# Substitutions in a minibinder against a bacterial DUF1905 domain-containing protein

Target sequence: MRYNLRGKVWIYPGEAAWRFVNVSKQAARDIKENFGDSRRGFGSIPVTVKVGKTIWNTSIFPDSRSGTYLLPLKKEVRVEEGILAGKQLRYALTIRT

Starting binder sequence: SDAMLDGIVESYSALLKQAKDEDEIKDAISIVVDLARINGPSITDKQAKRLKKKAEDYVKKLQ

Here is the predicted structure of the unmutated complex.
């Protein structure tokens, strides 16, 4: 299953200033219904992510505060694709089950 | 139990694997503990300290 998404890039407070986007609420509901599995501890889901021409593997992590998932944005990808905090990011997720 | 805490570290391993420098590692470990407390079962402060140690140990193995 592939999801084509948009989200605002935000900064997790700290010295390294890790960057994330939240998966949309609609996509998060669909992912929970189709791929949600409490057996995987705290519901993290392995994904392949595409931004522009760059593809990498990571996981999305539950965010019970928003009812969605967090996607960490790898520094190498941010530099390569010009990803900036405060801006909308277009990305694709493919669930790796 | 320690099995639960090990499971938490494994669940967040993709974040820990991305951390390269000292600041990224320190913050990634802190994020794992924060998210585990927000999203997971209630853990005591003692368990949170053990979780932090286990995440630190996990990152050391990656190096």
């Amino acid at each position: 299953m592939r999801y084509n998404l948009r989200g605002k890039v935000w900064i997790y407070p700290g010295e390294a200033a890790w960057r994330f986007v939240n998966v949309s609420k609609q996509a998060a509901r669909d992912i929970k219904e189709n791929f949600g599995d409490s057996r995987r501890g705290f519901g993290s889901i392995p994904v392949t992510v595409k931004v522009g021409k760059t593809i990498w593997n990571t996981s999305i992590f539950p965010d019970s505060r928003s009812g969605t998932y967090l996607l960490p944005l790898k520094k190498e990808v941010r530099v390569e694709e010009g990803i900036l905090a405060g801006k909308q990011l277009r990305y694709a997720l493919t669930i790796r089950t | 139990s320690d099995a639960m805490l090990d499971g938490i570290v494994e669940s967040y391993s993709a974040l820990l694997k991305q951390a390269k420098d000292e600041d990224e590692i320190k913050d990634a470990i802190s994020i794992v503990v924060d998210l585990a407390r927000i999203n997971g079962p209630s853990i005591t402060d003692k368990q949170a300290k053990r979780l932090k140690k286990k995440a630190e140990d996990y990152v050391k193995k990656l190096q």

All structures and binding outcomes here are computational estimates, and none has been measured.

1. The binder with Y12F in helix 1 and I31V and D34E in helix 2 was predicted to fall far short of the starting design. Binder F12 reached target F42, and E34 formed a salt bridge with target R65. The shorter V31, however, lost target W18, suggesting that the new contacts could not offset poorer hydrophobic packing.

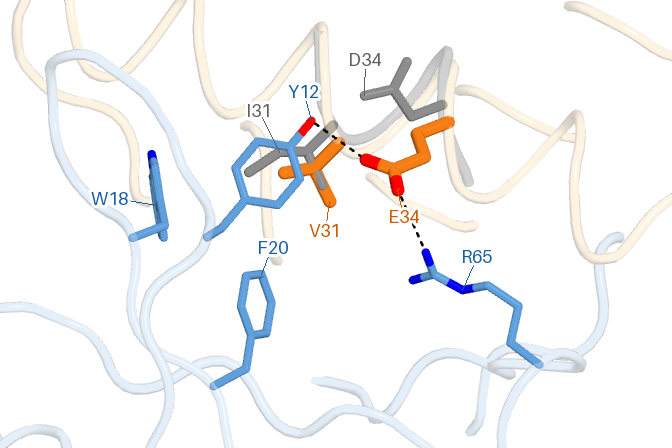
I31V and D34E beside target Y12, W18, F20 and R65, with old side chains gray, new ones orange and target residues blue. The close-ups each come from a single predicted structure, whose polar contacts are dashed; a bond that most other predictions lack is treated as absent in the text.

2. The D23S, N39D variant, altered in helix 2, lost much of its predicted affinity. Binder S23 scarcely reached target E15 and A16. D39 lost the hydrogen bonds to the backbone of target P62 and S64, plausibly because aspartate lacks asparagine's donor group.

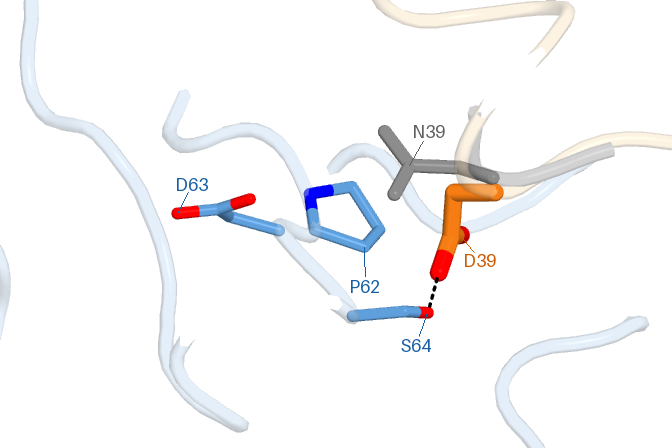
N39D beside target P62, D63 and S64.

3. Against the target, the I8P, E24D variant was predicted to perform far worse than the starting design. Binder P8 still touched target F42, but proline may have distorted helix 1. In helix 2, the shorter D24 kept its backbone hydrogen bond to target W18 but no longer lay against that residue.

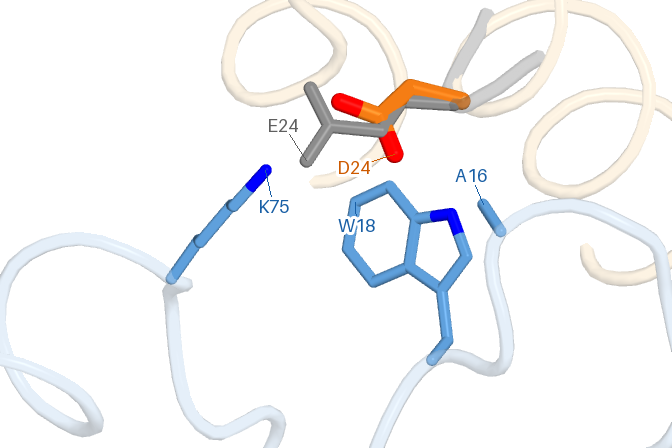
E24D beside target A16, W18 and K75.

4. The binder with D23L and I38R, both in helix 2, was predicted to outbind the starting design. Binder L23 removed a negative charge near target E15. R38 added a salt bridge to target D63 and a hydrogen bond to target Y12, despite lying near the positive R65. Either substitution could have helped, and this candidate became the working design.

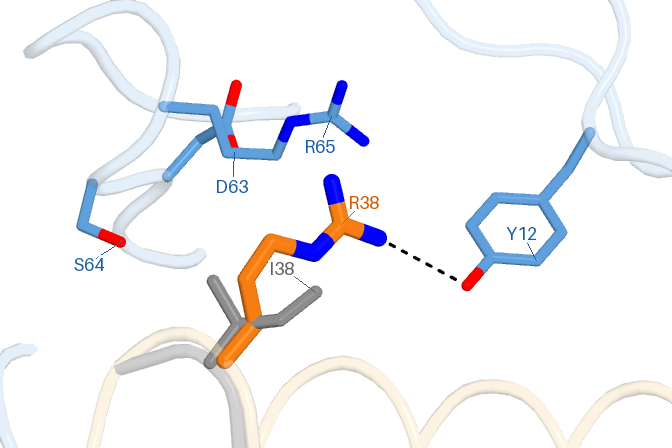
I38R beside target Y12, D63, S64 and R65.

5. The S11Y, A14L, I31F variant lost predicted affinity sharply. In helix 1, binder Y11 traded serine's hydrogen bonds for a set along the backbone of target F42 to S44, while L14 lost target S59. F31 reached target L70 but left W18, as did binder L15. The larger side chains may have disturbed a close fit.

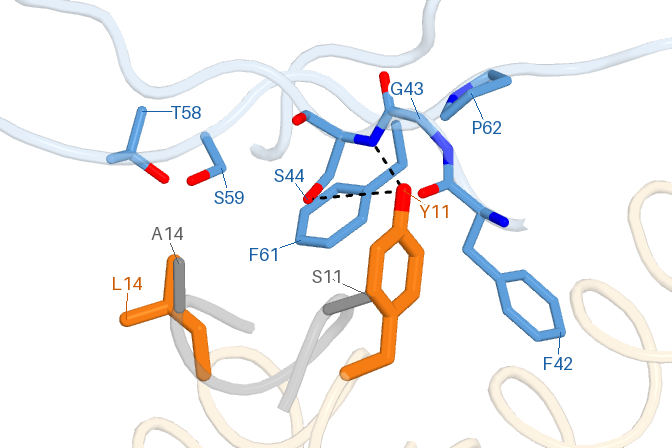
S11Y and A14L beside target F42, G43, S44, T58 and S59.

6. The Q18R, D34N variant performed far worse than the working design in the predictions. Binder N34 retained the hydrogen bond to target Y12. In helix 1, R18 kept glutamine's contacts with target W18 and T58 but brought a positive charge near target K74, a possible source of repulsion.

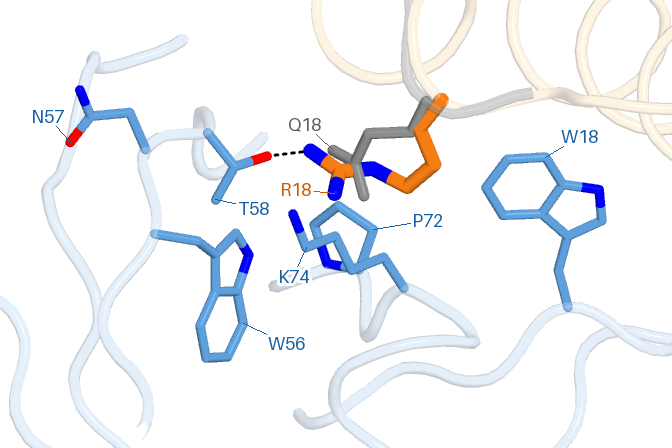
Q18R beside target W18, T58 and K74.

7. The binder with L23D, S30K and G40Q was predicted to outbind the working design, and replaced it. Binder D23 regained target A16, K30 only grazed target Y12, and Q40, in the loop after helix 2, met target F42. The charge near target E15 was evidently tolerable, which hinted that R38 had mattered more in candidate 4.

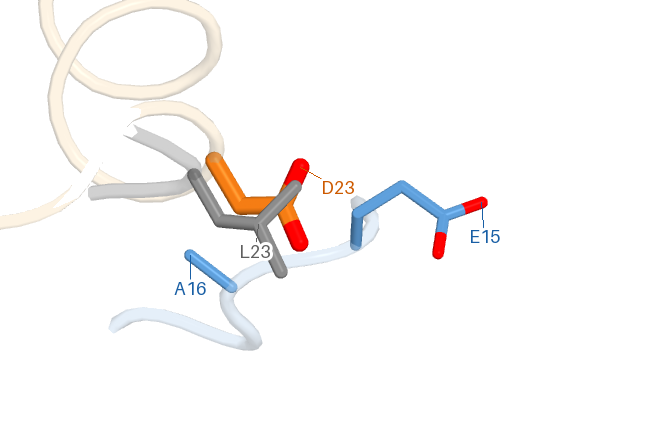
L23D beside target E15 and A16.

8. The A28S, I31L, L35V variant, altered in helix 2, suffered a large loss of predicted affinity. Binder L31 kept isoleucine's aromatic partners, but the polar S28 made little contact with target W18, and the shorter V35 lost target D63 and L70. Thinner nonpolar packing was a likely cause.

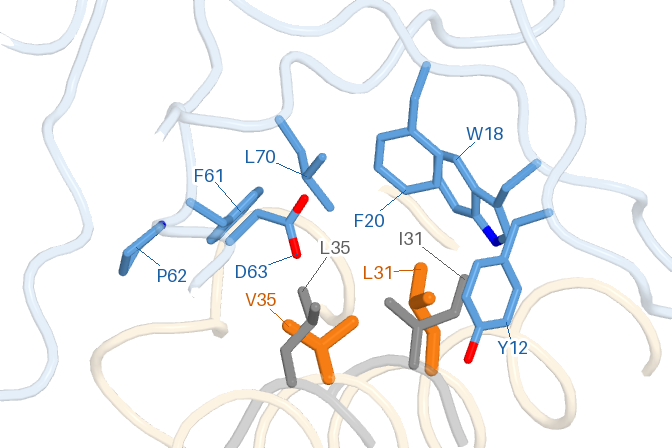
I31L and L35V beside target Y12, W18, F20, D63 and L70.

9. The E24R, D34F, L35F variant was predicted to perform far worse than the working design. Along helix 2, binder R24 placed a positive charge near target R78, and F34 could not hydrogen-bond to target Y12. F35 added contact with that tyrosine, apparently without making up the difference.

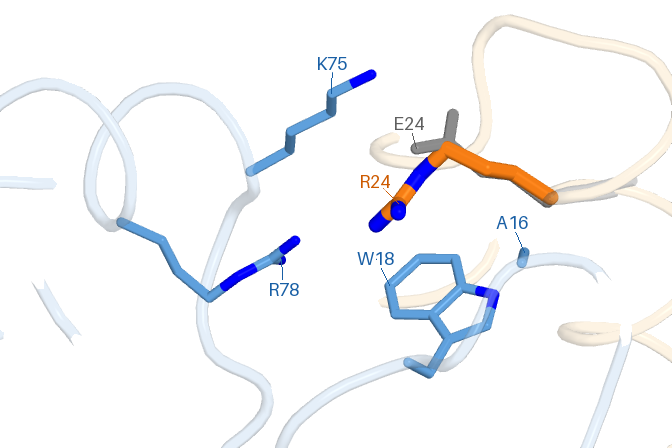
E24R beside target A16, W18 and R78.

10. The binder with E10D, A14N and A19I fell far below the working design in predicted binding. In helix 1, binder D10 gained a salt bridge to target R40 and N14 a hydrogen bond to target S59, while loop residue I19 stayed against target W18. Binder Q18, however, left target W18 and T58 for other partners, a rearrangement that may have outweighed these gains.

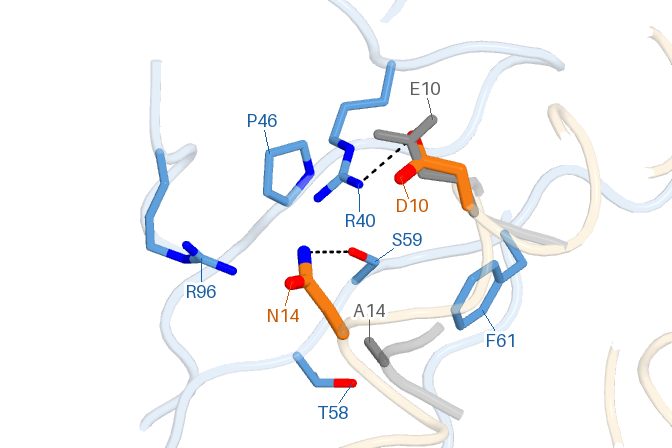
A14N and E10D beside target R40, T58 and S59.

11. The D27F, A28I, N39E variant lost much of its predicted affinity. In helix 2, binder F27 gave up aspartate's hydrogen bonds to the backbone of target E15 and A16, probably loosening the hold on that loop. I28 still met target W18, while E39 kept hydrogen bonds to target S64 but put a negative charge near D63.

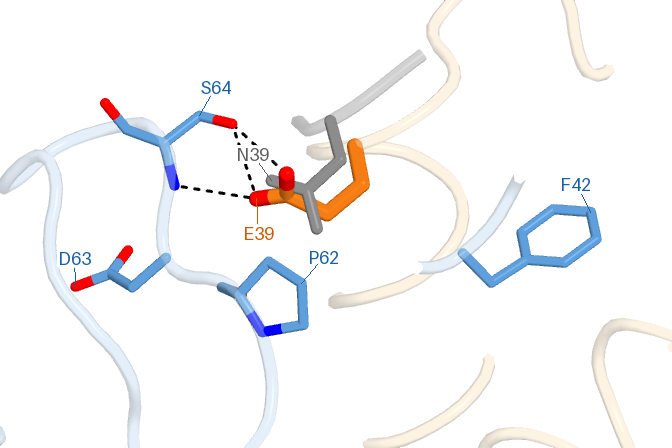
N39E beside target P62, D63 and S64.

12. The I8L, Q18E, A36S variant was predicted to perform better than the working design, and was carried forward. Binder L8 still rested against target F42, and S36, in helix 2, had no lasting target contact. E18 kept glutamine's partners, target W18, T58 and K74. Its charge may have suited the lysine, but no salt bridge appeared, and the contacts left the gain unexplained.

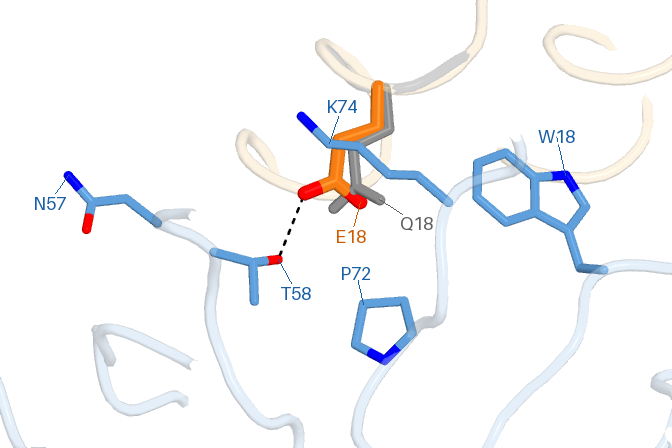
Q18E beside target W18, T58 and K74.

13. The binder with L15M, E18M and R38S was predicted to underperform the working design. In helix 1, binder M15 exchanged target P72 for F20, and M18 lost the hydrogen bond to target T58. S38 hydrogen-bonded to target S64 but gave up the D63 salt bridge. The missing polar interactions offered a plausible explanation.

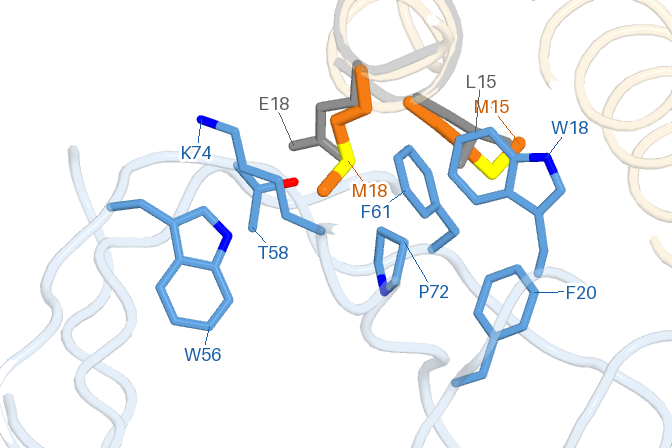
E18M and L15M beside target W18, F20, T58 and P72.

14. The A14L, I31V variant lost predicted affinity. Binder L14 touched target T58 just as alanine had, whereas V31 again failed to reach target W18. This pointed to the shortened side chain, although valine was never tested alone.

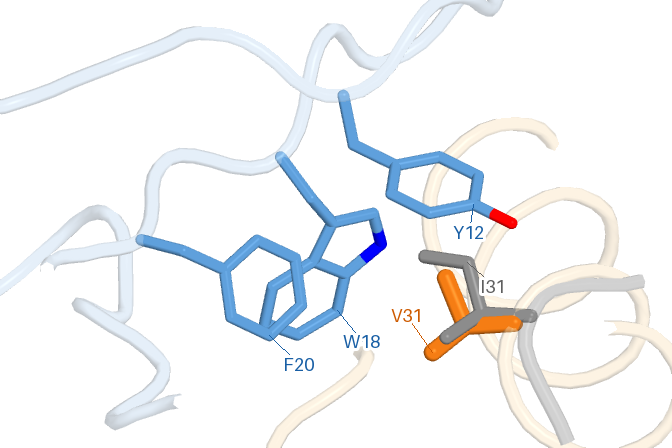
I31V beside target Y12, W18 and F20.

15. The E18R, D23G, I31V variant was predicted to perform far worse than the working design. Binder R18 lost target W18 and T58, V31 also lost W18, and G23 hardly met target E15 and A16. A new salt bridge from binder K26 to target E15 seemed unable to compensate.

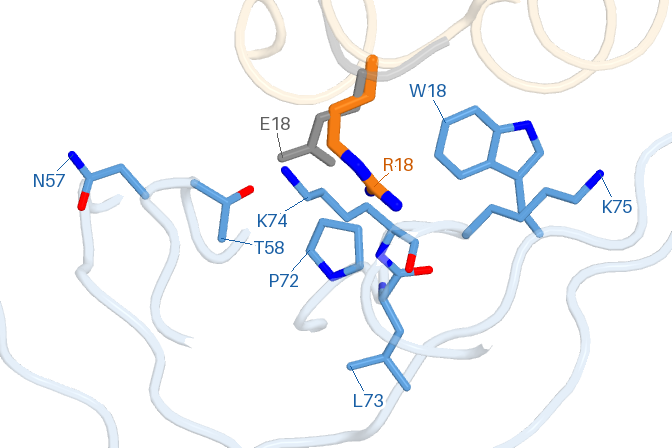
E18R beside target W18, T58 and K74.

16. The binder with L15S, D34E and R38H fell far short of the working design in predicted binding. It could not be placed reliably on the target, so its contacts were unknown. Binder L15 had nestled among target W18, F61 and P72, D34 had hydrogen-bonded to target Y12, and R38 had paired with target D63. A small polar serine and a mostly neutral histidine were probably poor substitutes.

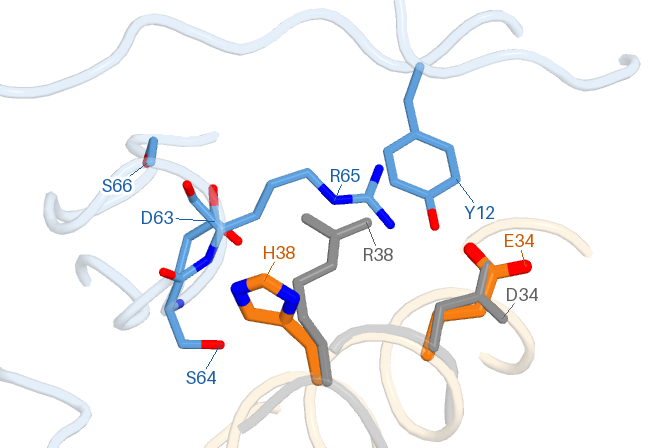
R38H and D34E, laid onto the earlier design's pose, beside target Y12, D63, S64 and R65.

Candidate 12 was the best design overall, with a confidently modelled interface and far better predicted binding than the start. It carried I8L, Q18E, S30K, A36S, I38R and G40Q, with position 23 restored to aspartate.

Final binder sequence: SDAMLDGLVESYSALLKEAKDEDEIKDAIKIVVDLSRRNQPSITDKQAKRLKKKAEDYVKKLQ

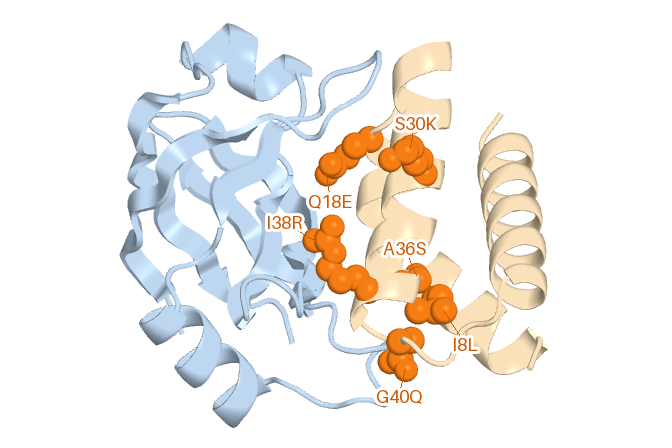
The final complex, with the target pale blue, the binder pale orange and side chains that differ from the start as orange spheres.

Because substitutions always came in groups, the preferences of single positions remained inferences. The predictions favored a closely fitted nonpolar core: binder L15, A19, A28 and I31 around target W18, L35 against target L70, Y12 against target F61, and leucine or isoleucine at position 8 against target F42. Small residues suited binder positions 11 and 14.

Around this core, they favored polar side chains matched to their partners: binder E18 at target T58 and K74, E24 at target W18, D27 and N39 at the backbone of target loops, D34 at target Y12, and R38 at target D63. They disfavored shortening binder I31 or L35, proline in helix 1, arginine near target K74 or R78, and an acid at binder position 39. Above all, the predictions favored keeping target W18 well covered, since candidates that gave up contact there fared poorly even when they gained salt bridges elsewhere.